# Shaping an antibody against a bacterial nucleoid-associated protein

The target is the nucleoid-associated protein KDA58_15590 from a Planctomycetaceae bacterium. Its binding site spans strands, loops and a neighboring helical surface, mixing nonpolar patches with charged side chains.

Target sequence: MFQGLAQMAKLLSNPQEIQNQAQQMKSRLADMRLPGDAAEGRVQVEASGDHRILSISIDEQLLQEGPEIVQGHVLSACNAALERARSAAAQELSQLTSGLGLPGLDKFLG

Starting antibody Fv: VH: QVQLQESGPGLVAPSQSLSITCTVSGFSLTSHDVNWVRQPPGKGLEWLGMINKHGDTFYNSALKSRLSISKDNSKSQVFLKMNSLHTDDTARYYCARQIVTALSYWGQGTTLTVSS VL: DIVLTQSPASLSASVGETVTITCRASGNMYAFGAWYQQKQGKSPQLLVYYNDNLKDGVPSRFSGSGSGTQYSLKINSLQPDDFGSYYCQHYDNGITTFGGGTKLEIK

The predicted pose of the binder on its target:
């Protein structure tokens, strides 16, 4: 209880540190490569921590199974990658608030 | 069916160089990444490096100065080269195919002994 | 580079027991953890990837869990075939790191 108020006061007294840490987090999120796959790795997707699909790779042999099957696997792999990207971003926010000496503040800011 | 098979010299003298070949079947080297891992007798697994589907290479930072990984996509072969061998390099050497972030298929490994 | 600390280094247990092996990382692991089993004289075999996804063919008595800097492998109702060595693994942008291993021995 008292930690939350003291942490808020500390946060408000150091605006340059907050800005620097937020920029570092934004850069780390953009550099992340979060995976998703389907068909035992025959479709592989990478997403960034800021929720961009960065690459889609499809095994050439899978293409022979037809467009409906391929589309289903691509959809599944993309959604798995984006879900992991969301989880990774949440973990970065939690780490940022702990690094500022503000454990628990991530739930307050969210 | 995915298979990986390592072949190497078996016995090499110190200060010489090692060359091990991983021959793969059941998948294309242009679609999957291949890793090298070694295991000294009675010890744990040590990652050596990886060559990705695009031909980019990544190495264990402690061994990077002595390692070279390359491949020939048309022959389905991946190559591990290691210079300046020490007796501490005695180990079983594996190649393994990566599924995204994990090593899903492993060869049986080949033993290298570094001895005078 | 991420440093992985795997514990315990060795573990004795009886058939039918439940055991847990833990891997702790020096930094956030996100979804990049994996677990391997190695029986004596054999190649390692993938059990779990993405922290908690079982590879096809792995019995459901194996389970992975964890987030942040720690993840675990749990083996329910140990079978005789489960004894051997276990390794955790982390992956980060092309770099793979293994834990030091856990020998699981019959009591």
């Amino acid at each position: 209880m008292f930690q939350g108020l003291a942490q808020m006061a500390k946060l408000l007294s150091n605006p340059q540190e907050i800005q620097n840490q937020a920029q570092q987090m934004k850069s780390r999120l953009a550099d992340m490569r979060l995976p998703g796959d389907a068909a035992e790795g025959r479709v592989q997707v990478e997403a960034s921590g800021d929720h961009r699909i960065l690459s889609i790779s499809i095994d050439e042999q899978l293409l022979q199974e037809g467009p409906e099957i391929v589309q289903g696997h691509v959809l599944s792999a993309c959604n798995a990658a984006l879900e992991r990207a969301r989880s990774a971003a949440a973990q970065e926010l939690s780490q940022l608030t702990s690094g500022l000496g503000l454990p628990g503040l991530d739930k307050f800011l969210g | 069916q995915v298979q990986l098979q390592e072949s190497g010299p078996g016995l090499v003298a110190p200060s010489q160089s090692l060359s091990i070949t991983c021959t793969v079947s059941g998948f294309s080297l242009t679609s999957h990444d291949v890793n090298w891992v070694r295991q000294p007798p009675g010890k744990g697994l040590e990652w050596l490096g990886m060559i990705n589907k695009h031909g980019d290479t990544f190495y264990n930072s402690a061994l990077k100065s002595r390692l070279s990984i390359s491949k020939d996509n048309s022959k389905s072969q991946v190559f591990l080269k290691m210079n300046s061998l020490h007796t501490d390099d005695t180990a079983r050497y594996y190649c393994a195919r990566q599924i995204v972030t994990a090593l899903s298929y492993w060869g049986q490994g080949t033993t290298l002994t570094v001895s005078s | 580079d991420i440093v992985l600390t795997q514990s315990p280094a060795s573990l004795s247990a009886s058939v039918g027991e439940t055991v847990t092996i833990t891997c702790r990382a020096s930094g956030n692991m996100y979804a990049f953890g994996a677990w391997y089993q190695q029986k004596q004289g054999k190649s390692p075999q993938l059990l779990v990837y993405y922290n908690d996804n079982l590879k096809d063919g792995v019995p459901s008595r194996f389970s992975g869990s964890g987030s942040g800097t720690q993840y675990s492998l749990k083996i329910n109702s140990l079978q005789p075939d489960d004894f051997g060595s276990y390794y955790c693994q982390h992956y980060d942008n092309g770099i793979t790191t293994f834990g030091g291993g856990t020998k699981l021995e019959i009591k």

Binder residues carry a VH or VL label and are numbered sequentially along each chain; unlabelled residues are the target's. All structures and binding effects here are computed, with no experimental test. Each candidate is built on, and compared with, the best design so far: the template.

## 1. VL Y30S

Would VL Y30S hurt the binder's grip?

Prediction: Yes, it would weaken binding. In CDR-L1, VL Tyr30 rests against Met32, Ala88, Gln91 and Glu92 and hydrogen-bonds to Glu92. Serine keeps a hydroxyl but probably lacks the reach to cover this helical patch. The variant cannot be placed reliably.

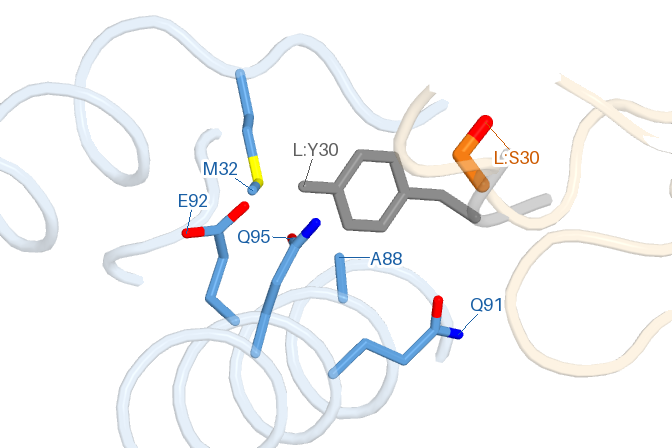
VL Y30S overlaid on the template's pose, with the old side chain gray, the new one orange, and target residues including Met32 and Glu92 blue. Here and below, any dashes link polar atoms that lie close in one sampled model; the text follows the consensus of the predictions, so the two can differ.

## 2. VL N93D

If the binder carried VL N93D, would binding get stronger?

Prediction: No, it would stay about the same. VL Asn93 in CDR-L3 only grazes Arg33. Aspartate could pair with that positive charge but makes no lasting contact, and VH His32 loses its hydrogen bond to Asp59. The template stays.

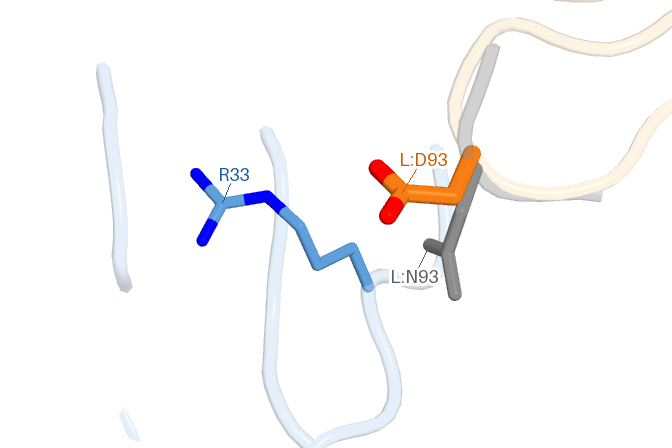
VL N93D beside Arg33.

## 3. VL Y30D

How does VL Y30D fare against the template?

Prediction: It fares worse. No dependable binding position emerges. Aspartate removes the ring and would bring negative charge near Glu92, both plausible costs.

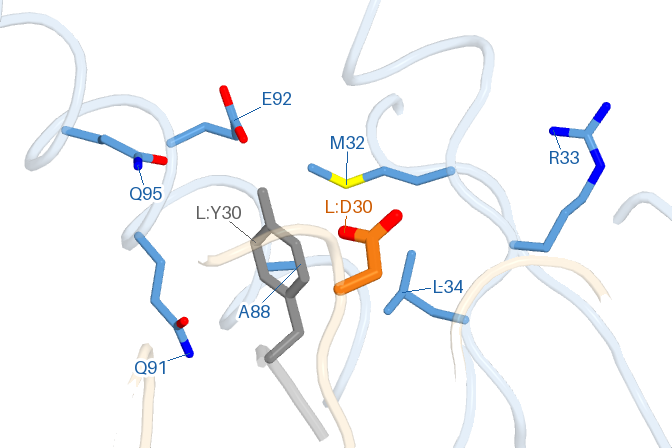
VL Y30D overlaid on the template's pose, near Met32, Ala88 and Glu92.

## 4. VL Y30R

What is the binding consequence of VL Y30R?

Prediction: Decline. Arginine is long and could complement Glu92, yet its placement is also uncertain. With neutral, acidic and basic replacements all losing, the tyrosine ring probably matters more than charge.

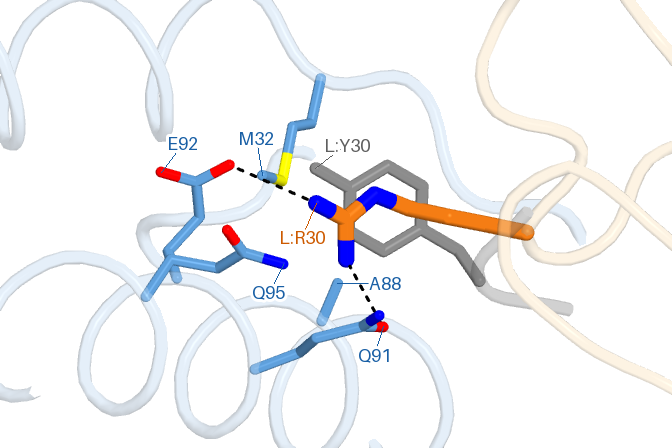
VL Y30R with Met32, Ala88 and Glu92.

## 5. VL F32L

Would VL F32L loosen the binder's hold?

Prediction: No, it would improve it. VL Phe32 in CDR-L1 touches Leu34 and Pro35, while leucine keeps only Pro35. The VH His32 bond to Asp59 disappears, as do contacts from VL Asn28 and VL Tyr30 to Gln91. These losses do not explain the gain, but the candidate becomes the template.

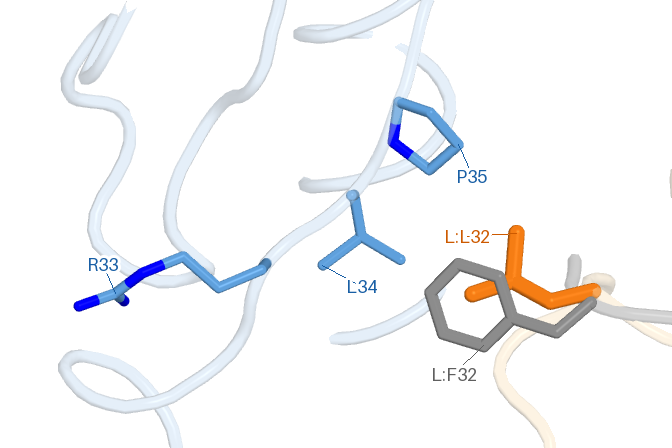
VL F32L beside Leu34 and Pro35.

## 6. VL L32G

Would binding strengthen with VL L32G?

Prediction: No, it would weaken instead. Glycine gives up the Pro35 contact. VL Tyr30 regains Gln91, but VH Val100 leaves Gln44 and VL Tyr50 loses its hydrogen bond to Asp37. A nonpolar side chain here may help seat the surrounding loops.

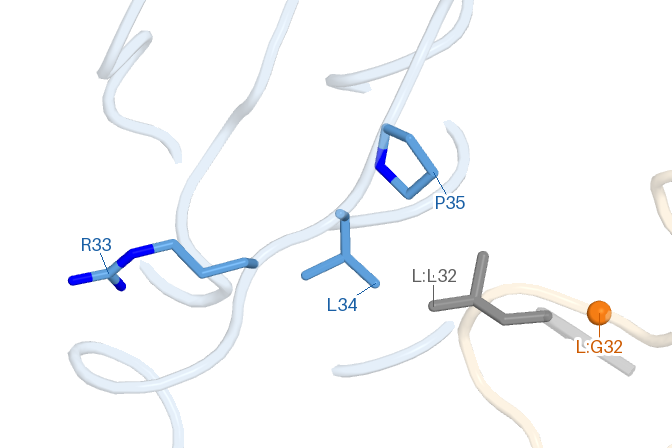
VL L32G beside Leu34 and Pro35.

## 7. VH H32F

How does VH H32F compare with the template?

Prediction: It fares better. VH His32 in CDR-H1 now only brushes Asp59, whereas phenylalanine lies against Gly41 and Arg42. Its nonpolar ring likely suits the surface that glycine leaves open. The mutation carries forward.

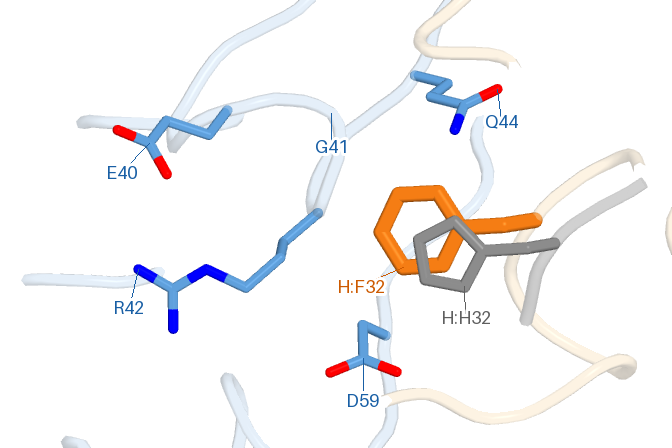
VH H32F with Gly41, Arg42 and Asp59.

## 8. VH F32L and VL Y30D/D56S

Briefly, what is the effect of VH F32L with VL Y30D/D56S?

Prediction: Steep decline. The rings contacting Gly41 and the helical patch both go, and no reliable pose remains. Removing VL Asp56 in CDR-L2 might ease repulsion from Glu40, but any benefit is overwhelmed. VL Y30D already loses alone, making it a likely contributor.

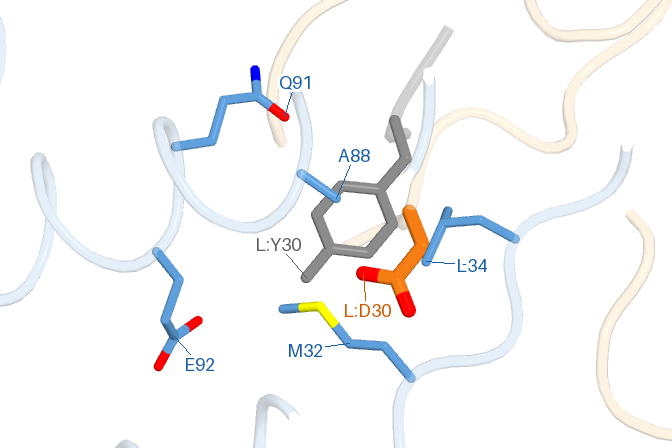
VL Y30D with Met32, Leu34, Ala88 and Glu92.

## 9. VH V100P and VL N93R

Would VH V100P with VL N93R hurt binding?

Prediction: No, it would improve it. In CDR-H3, proline keeps valine's contacts with Pro35 and Asp37 but drops Gln44. VL Arg93 settles against Arg33, which asparagine only skimmed. Proline may stiffen its loop, and arginines can stack despite their like charges, but neither effect is isolated. Both mutations join the template.

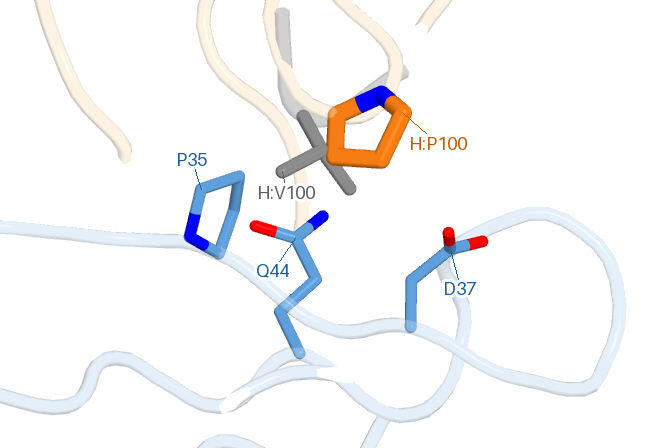
VH V100P with Pro35, Asp37 and Gln44.

## 10. VH P100G

If the binder carried VH P100G, would it bind more tightly?

Prediction: No, binding would stay about the same. Glycine trades packing against Pro35 and Asp37 for a backbone hydrogen bond to Gln44, while VH Lys53 loses its own bond to Gln44. Proline stays, though its rigidity seems dispensable.

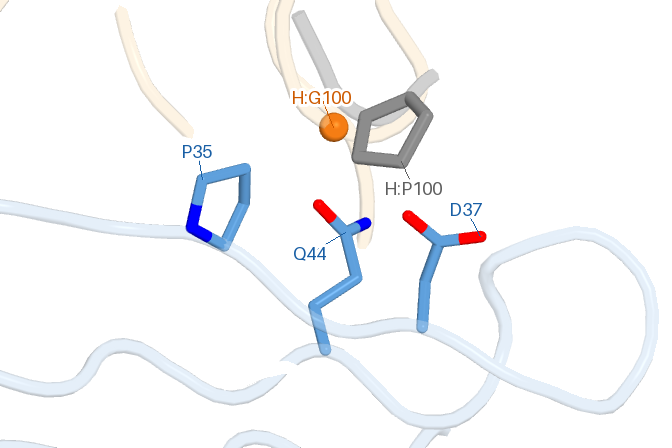
VH P100G with Pro35, Asp37 and Gln44.

## 11. VH S31D and VL R93G

How does VH S31D with VL R93G fare?

Prediction: It fares worse. VH Ser31 in CDR-H1 hydrogen-bonds to Asp59; aspartate stays in contact but sets two negative charges together. VL Gly93 abandons Arg33, and VL Asn28 loses hydrogen bonds to Glu92 and Gln95. Either mutation could be responsible.

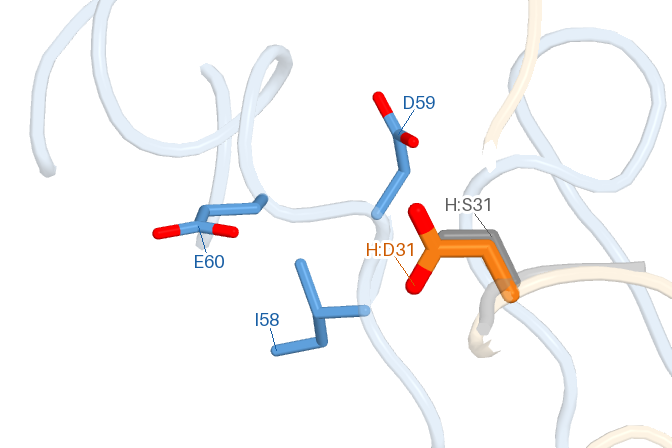
VH S31D beside Ile58, Asp59 and Glu60.

## 12. VH I99N/P100A and VL L32T

In brief, what follows from VH I99N/P100A with VL L32T?

Prediction: A large decline. VH Ile99's packing against Glu40 and Gly41 gives way to a hydrogen bond with the Gly41 backbone. VH Ala100 scarcely reaches Asp37 and Gln44, and VL Thr32 only grazes Pro35. VL Tyr50 adds packing against Asp37, but VL Asn28 loses its Glu92 bond. Thinner nonpolar cover around Pro35 is one plausible cause.

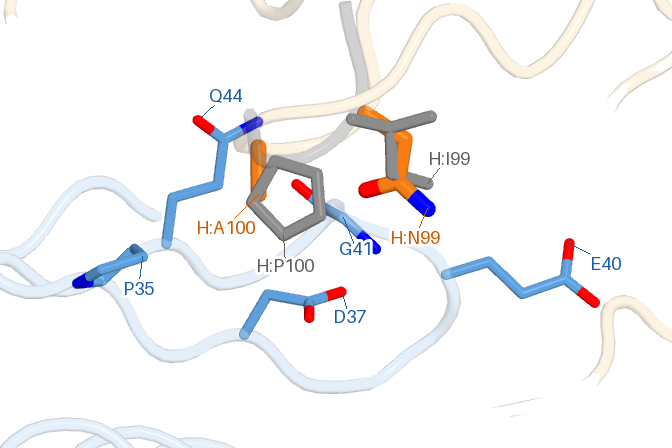
VH I99N/P100A with Pro35, Asp37, Glu40 and Gly41.

## 13. VH I99E and VL A31G/N53E

Would VH I99E with VL A31G/N53E weaken the grip?

Prediction: No, it would improve it. VH Glu99 replaces isoleucine's packing with glancing contacts to Glu40 and Gln44. VL position 31 has no stable contact before or after. VL Glu53 in CDR-L2 newly brushes Arg84, and VL Asn28 gains Gln91. Attraction to Arg84 may help, but the contacts offer no clear explanation. All three carry forward.

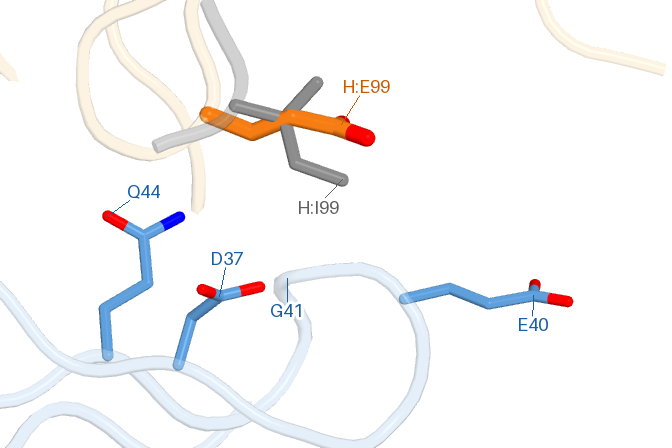
VH I99E with Glu40, Gly41 and Gln44.

## 14. VH E99I/A102G and VL R93N

Would VH E99I/A102G with VL R93N make binding stronger?

Prediction: No, it would weaken instead. The restored VH Ile99 only skims Glu40 and Gly41, VH position 102 still lacks a steady partner, and VL Asn93 keeps contact with Arg33. VL Glu53 gains a salt bridge to Arg84, but VH Thr101 leaves Pro35 and VL Asn28 leaves Gln91. The cost may lie in shifted loops.

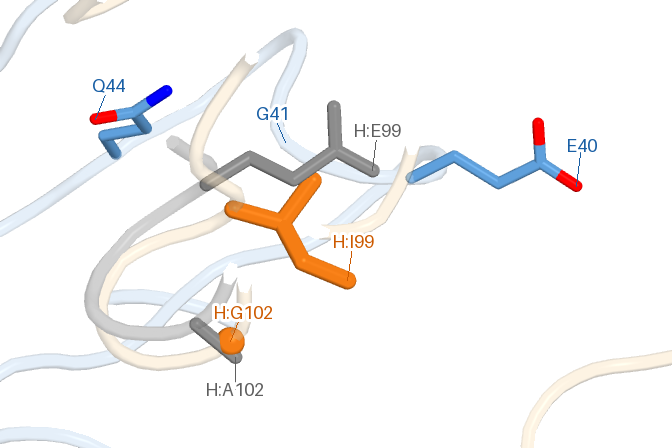
VH E99I/A102G with Glu40, Gly41 and Gln44.

## 15. VL Y50D

How does VL Y50D measure up to the template?

Prediction: It fares worse. VL Tyr50 in CDR-L2 lies against Pro35 and Arg84 and hydrogen-bonds to Asp37. Aspartate instead forms a salt bridge with Arg84, which VL Leu32 now touches too, while VL Asn28 loses Gln91, Glu92 and Gln95. The charge pair apparently cannot replace tyrosine's several roles.

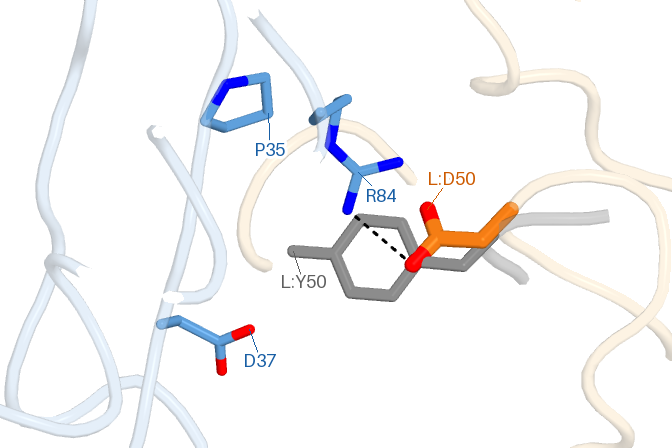
VL Y50D with Pro35, Asp37 and Arg84.

## 16. VL Y50T

What does VL Y50T mean for binding?

Prediction: Decline. Threonine loses Pro35 and Asp37 and hardly reaches Arg84, although VL Leu32 again picks up that residue. Since a neutral replacement also loses, the missing ring and reach are the likely problem.

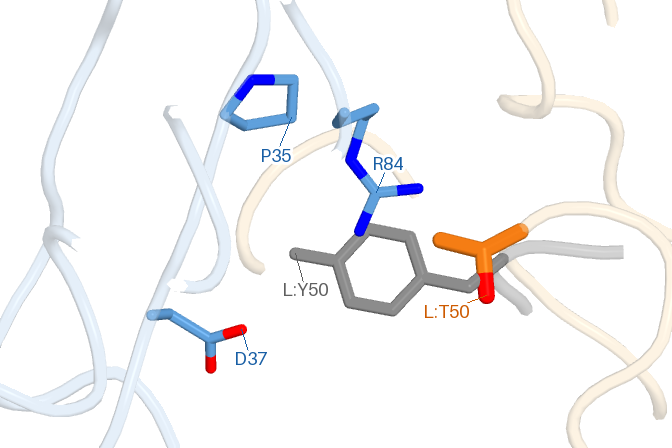
VL Y50T with Pro35, Asp37 and Arg84.

## What this target wants

Candidate 13 is the overall best, carrying VH H32F/I99E/V100P and VL A31G/F32L/N53E/N93R. It is predicted to bind far better than the starting antibody, with a confidently modeled interface.

Final sequence: VH: QVQLQESGPGLVAPSQSLSITCTVSGFSLTSFDVNWVRQPPGKGLEWLGMINKHGDTFYNSALKSRLSISKDNSKSQVFLKMNSLHTDDTARYYCARQEPTALSYWGQGTTLTVSS VL: DIVLTQSPASLSASVGETVTITCRASGNMYGLGAWYQQKQGKSPQLLVYYNDELKDGVPSRFSGSGSGTQYSLKINSLQPDDFGSYYCQHYDRGITTFGGGTKLEIK

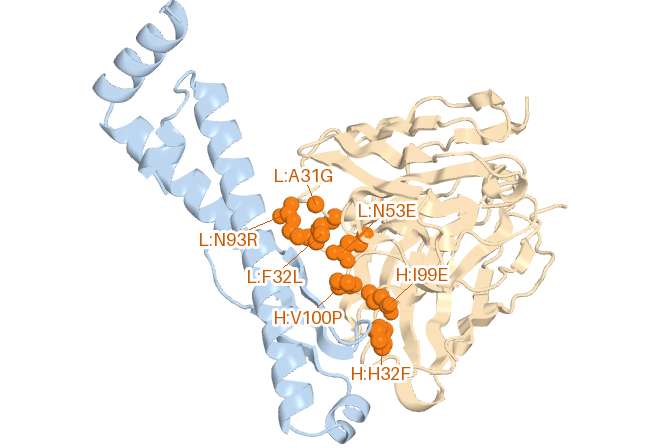
The final complex, with the target pale blue, the binder pale orange, and side chains that differ from the start as orange spheres.

The predictions favor two tyrosines that combine packing with hydrogen bonding: VL Tyr30 at Ala88 and Glu92, and VL Tyr50 at Pro35, Asp37 and Arg84. They also favor VL Leu32 against Pro35 and VH Phe32 against Gly41 and Arg42. VH Pro100 and VH Thr101 add cover over Pro35, though glycine is tolerated at VH position 100.

Around this core, the best model has polar side chains hydrogen-bonding to the target: VH Ser31 to Asp59, VH Lys53 to Gln44, and VL Asn28 to Glu92 and Gln95. VL Arg93, VH Glu99, VL Gly31 and VL Glu53 are supported only in combinations.

The predictions argue against replacing either tyrosine with a small or charged residue, stripping nonpolar contact from Pro35 and, less certainly, placing an acid beside Asp59.